Side-chain choices in a minibinder against a phage XkdN-like protein

The target was a phage XkdN-like protein from Peptoniphilaceae.

Target sequence: MSNKFENKKVEVRGTEYLIQKIPTREAIRLRQQWQEGGVVDDEKMIDLCLEHFVISPKKKMEDFDSIVELQELIQECISFVYLGK

Starting binder sequence: SLLRILYEIRYLVFRASIPIALNGPDAESKKLLKAIEKLAKKATKKVQKIVKAFVKTFEEIEKENDPDKVAKKVEALKDFGKLIGKEIDKNQ

All structures and outcomes described here were computed, and none was measured in an experiment.

The first step introduced K82S into helix 4 of the binder, and the predicted effect was negative. Lys82 had rested against the target's Glu72 and formed a salt bridge with its Glu76, whereas serine only grazed Glu72. A short, uncharged side chain probably suited this acidic patch less well. The starting design remained the parent, the best design so far and the basis for the next mutation.

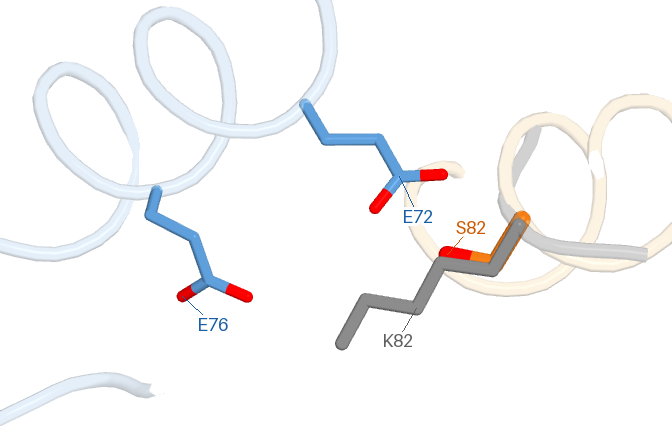
K82S is shown near target Glu72 and Glu76, with the old side chain gray, the new one orange and the target's residues blue. Throughout, dashed lines are the polar contacts of just the one model drawn; some don't hold up in repeat predictions, and the text doesn't count them.

G81R, also in helix 4, had a strongly negative predicted effect. Gly81 had made no lasting contact with the target, yet with arginine there the binder could not be placed reliably. The position may lack room for a large side chain, although no contacts were available to confirm this.

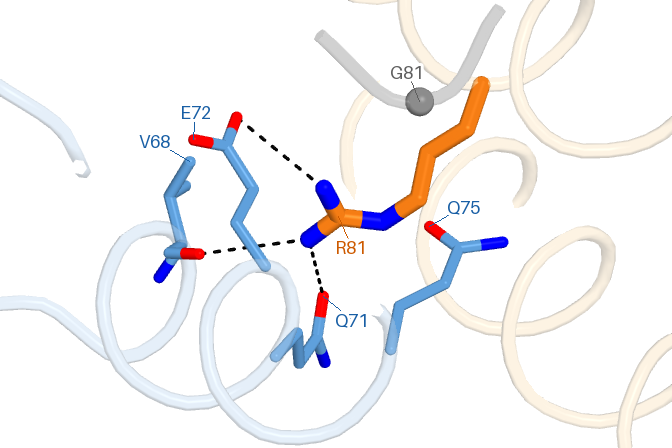
G81R is shown with target Val68, Gln71, Glu72 and Gln75.

For L22I/D89E, the predicted effect was negative. In helix 1, Leu22 had nestled among the target's Arg31, Trp34, Ile78 and Tyr82. Isoleucine kept Arg31 and Trp34 and added a backbone hydrogen bond to Arg31, but lost Ile78 and Tyr82. In helix 4, Glu89 preserved the salt bridge to target Arg13. The lost hydrophobic packing was a plausible cause, though neither mutation was tested alone.

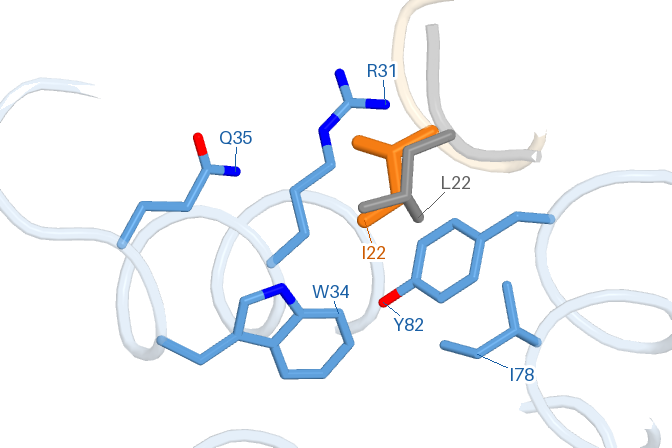
L22I is shown with target Arg31, Trp34, Ile78 and Tyr82.

The next step made S17I in helix 1, with a positive predicted effect. Both side chains only brushed the target's Gln75, so direct contact did not explain the gain. Among the shifts elsewhere, binder Leu22 and Lys78 gained hydrogen bonds to target Arg31 and Ser79, respectively, while binder Lys82 lost its salt bridge. Isoleucine may have altered how the helices settled on the target. This variant became the parent.

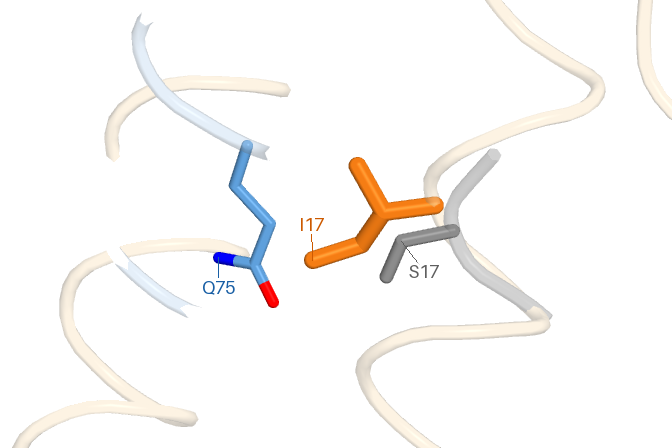
S17I is shown beside target Gln75.

K30E/F80L changed helices 2 and 4, and its predicted effect was positive. Neither position engaged the target consistently before or after mutation. Any benefit may have come through the binder's own packing or surface charge, but the contacts offered no explanation. Both mutations were carried forward.

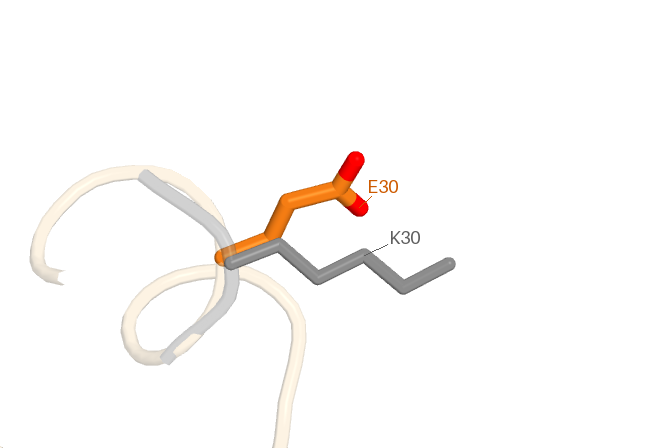
K30E is shown with no target residue close enough to be drawn.

The pair A21W/V74Y gave a negative predicted effect. Binder Ala21 and Val74 had both leaned on the target's Leu83. The aromatic replacements did so too, and Trp21 also reached target Ile78, but binder Lys78 lost its hydrogen bond to target Ser79 while gaining other packing. Bulky rings converging on Leu83 may have crowded the site, so added contact need not mean a better fit.

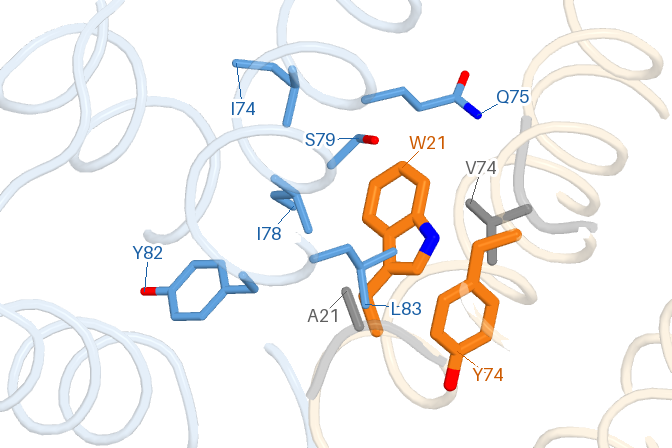
A21W/V74Y is shown with target Ile78, Ser79, Tyr82 and Leu83.

With F14E/A21I in helix 1, the predicted effect was strongly negative, and no dependable bound arrangement emerged. In the parent, Phe14 lay against the target's Met45, Gln71, Ile74 and Gln75, and Ala21 against its Leu83. Burying a carboxylate in place of a phenyl ring is usually costly, which made F14E the likelier cause, but the larger residue at position 21 could have contributed.

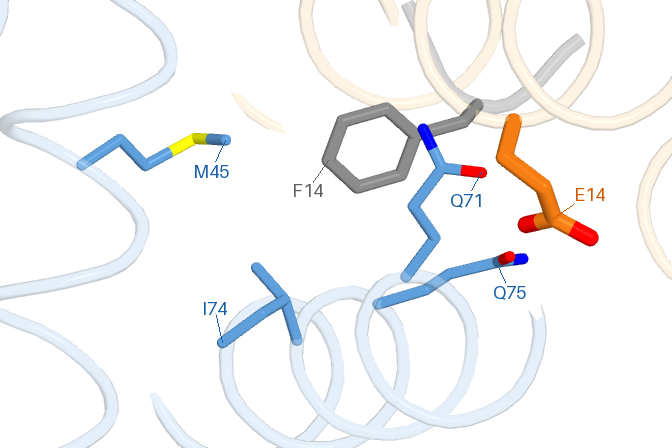
F14E is shown with target Met45, Gln71, Ile74 and Gln75.

A71D, in helix 4, was negative in its predicted effect. Ala71 had touched the target's Lys85, and aspartate kept that contact while adding a salt bridge. An ion pair with a loop lysine may have been worth too little to offset aspartate's poor helix propensity.

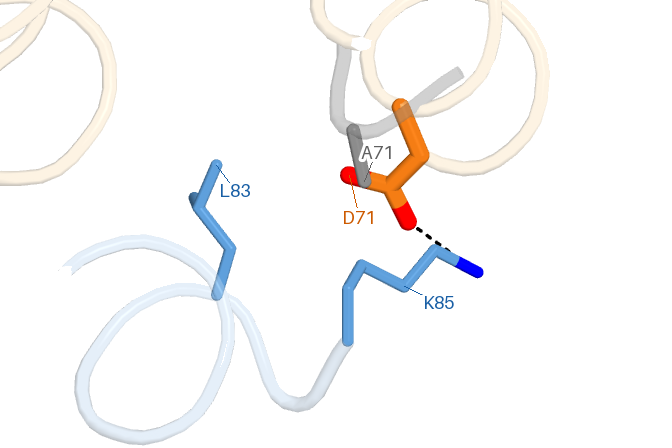
A71D is shown near target Leu83 and Lys85.

The step combining I50L/E75D had a strongly negative predicted effect and left the binder's placement uncertain. Ile50, in helix 3, had no persistent target contact, whereas Glu75, in helix 4, had hydrogen-bonded to the target's Ser79. The shorter aspartate might not have reached that partner, or leucine might have disturbed the binder's fold. The two possibilities could not be separated.

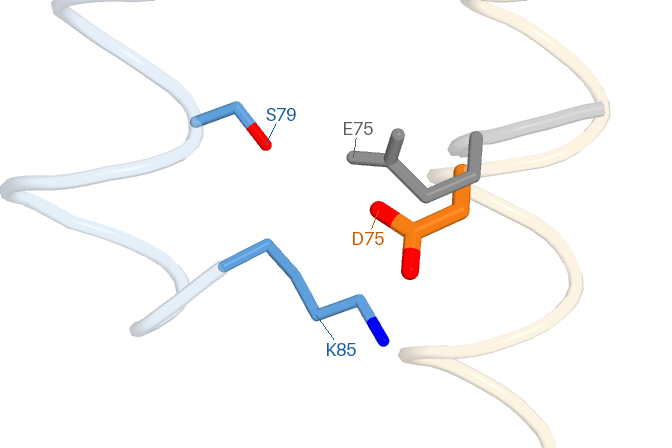
E75D is shown near target Ser79 and Lys85, with the variant laid onto the parent's pose.

The predicted effect of A71Q was neutral. Like alanine, glutamine lay against the target's Lys85. Binder Ala21 gained contact with target Ile78, while binder Glu75 lost its hydrogen bond to target Ser79. Glutamine suits a helix better than aspartate does, which may explain why it was tolerated. The parent kept alanine.

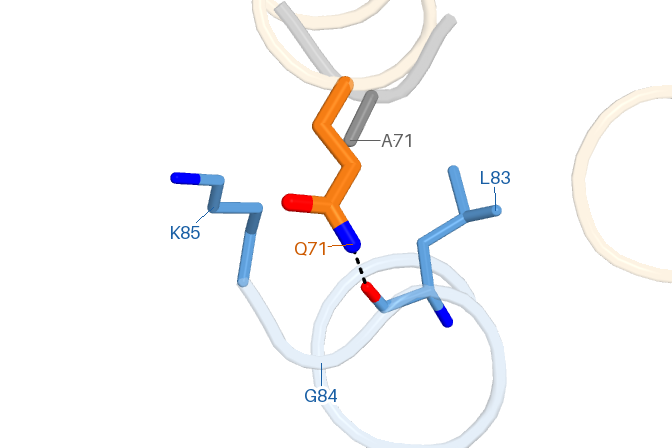
A71Q is shown with target Leu83, Gly84 and Lys85.

A71E/K78Y, both in helix 4, produced a strongly negative predicted effect. Lys78 had formed a salt bridge with the target's Glu76 and a hydrogen bond with its Ser79, whereas tyrosine merely lay against target Gln75 and Ser79. Binder Glu71 touched target Leu83 as well as Lys85, and binder Glu75 exchanged its bond to Ser79 for a salt bridge with Lys85. Together the mutations appeared to dismantle the polar network around Ser79.

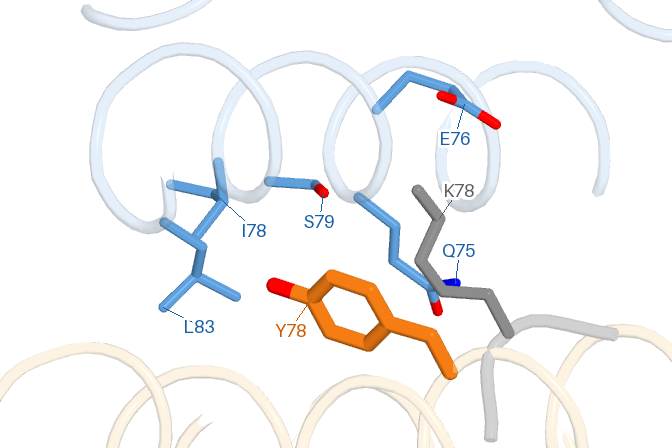
K78Y is shown with target Gln75, Glu76 and Ser79.

In helix 1, R10L had a negative predicted effect. Leucine preserved arginine's contact with the target's Val68 but could not replace its hydrogen bond to target Gln75. This suggested that packing alone was insufficient at position 10.

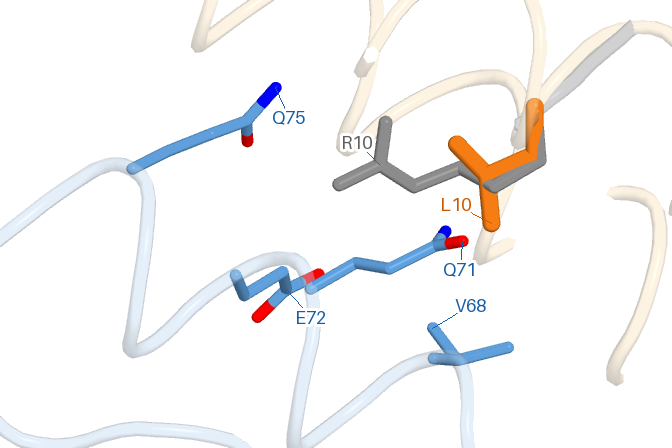
R10L is shown with target Val68, Gln71, Glu72 and Gln75.

At the same position, R10H was neutral in its predicted effect. Histidine also met the target's Val68, and it hydrogen-bonded to target Gln71 and Glu72 in place of Gln75. Set beside leucine, it implied that bonding to this polar surface mattered more than the particular partner. Arg10 stayed in the parent.

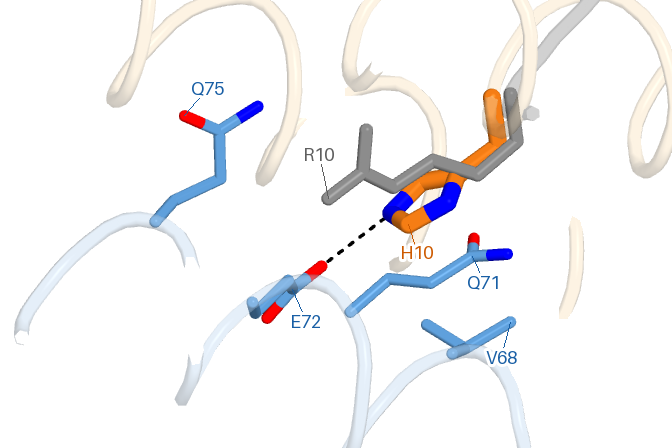
R10H is shown with target Val68, Gln71, Glu72 and Gln75.

When Y11R/R15Y was made in helix 1, the predicted effect was strongly negative. The target's Asp42 had received a hydrogen bond from binder Tyr11 and a salt bridge from binder Arg15. After the swap, Tyr15 hydrogen-bonded to Asp42, but Arg11 only skimmed target Gln71. The composition was unchanged, so the penalty may have come from moving the positive charge away from its partner.

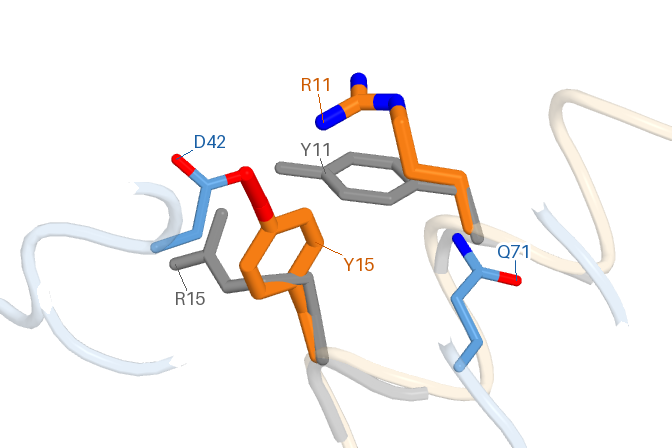
Y11R/R15Y is shown with target Asp42 and Gln71.

Y11I/K78N had an essentially neutral predicted effect and was not kept. Binder Ile11 gave up the hydrogen bond to target Asp42, suggesting that this bond was dispensable. Binder Asn78 lost the salt bridge to target Glu76 but hydrogen-bonded to target Gln75 and Ser79. Hydrogen bonding at position 78, which tyrosine had failed to supply, may therefore have mattered more than charge, although the paired mutations could have offset each other.

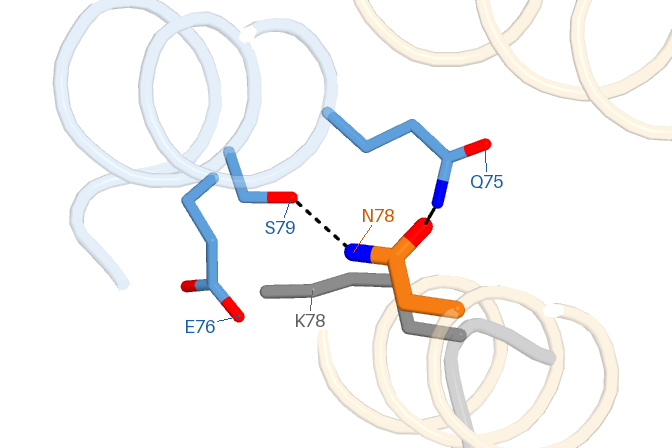
K78N is shown with target Gln75, Glu76 and Ser79.

For P19S/A21G in helix 1, the predicted effect was strongly positive. Position 19 had no sustained target contact as either residue, and glycine retained only a trace of alanine's contact with target Leu83. The gains lay nearby, where binder Ile17 and Ile18 settled against target Gln75, and binder Leu22 against target Ile78. Removing proline may have relaxed the helix, and glycine may have allowed a closer approach, but neither could be credited alone. Both were kept.

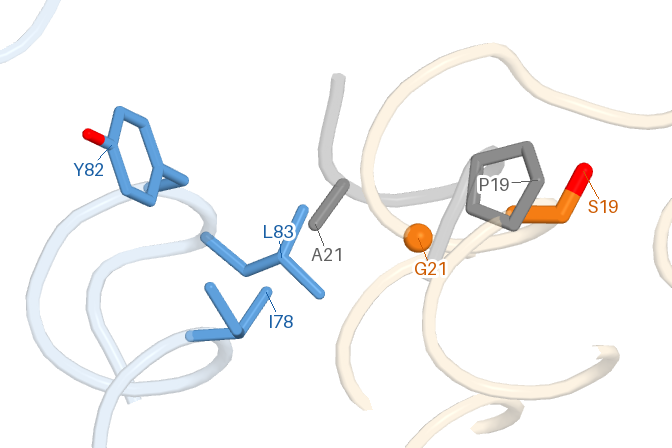
P19S/A21G is shown with target Ile78, Tyr82 and Leu83.

The best design overall carried S17I/P19S/A21G/K30E/F80L. Relative to the start, the combined predicted effect was strongly positive, and the interface was modelled with confidence.

Final binder sequence: SLLRILYEIRYLVFRAIISIGLNGPDAESEKLLKAIEKLAKKATKKVQKIVKAFVKTFEEIEKENDPDKVAKKVEALKDLGKLIGKEIDKNQ

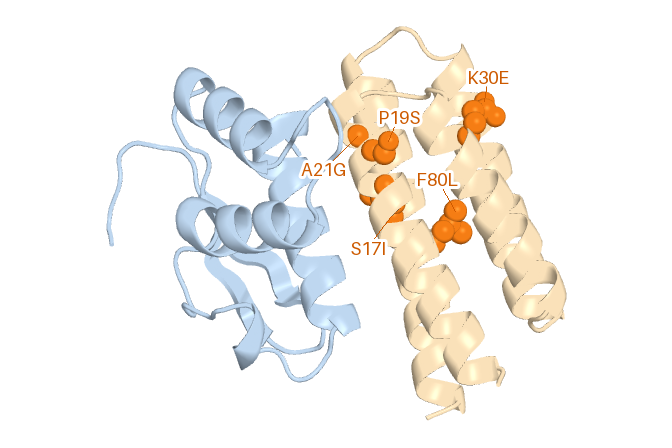
The whole final complex is shown with the target pale blue, the binder pale orange and the side chains that differ from the start as orange spheres.

Against this target, the predictions favored a hydrophobic ridge on binder helix 1, where Phe14, Ile18 and Leu22 covered the target's Met45, Ile74, Ile78 and Tyr82, with Ile17 alongside. Helix 4 added Val74 against target Leu83. Around this core they favored hydrogen-bonding side chains: arginine or histidine at binder position 10, and Glu75 and Lys78 facing target Ser79, with asparagine a possible substitute at 78. Binder Asp89 paired with target Arg13. Binder Arg15 appeared useful opposite target Asp42 in earlier parents, although that salt bridge was absent from the best design.

The predictions also favored serine in place of proline at binder position 19 together with glycine at 21, and Glu30 together with Leu80. They disfavored arginine at 81, aspartate at 71, leucine at 10 and, in the starting design, serine at 82. Less directly, the paired mutations argued against charge at 14, bulk at 21 and 74, isoleucine at 22, a shorter acid at 75, an aromatic ring at 78, and exchanging the residues at 11 and 15.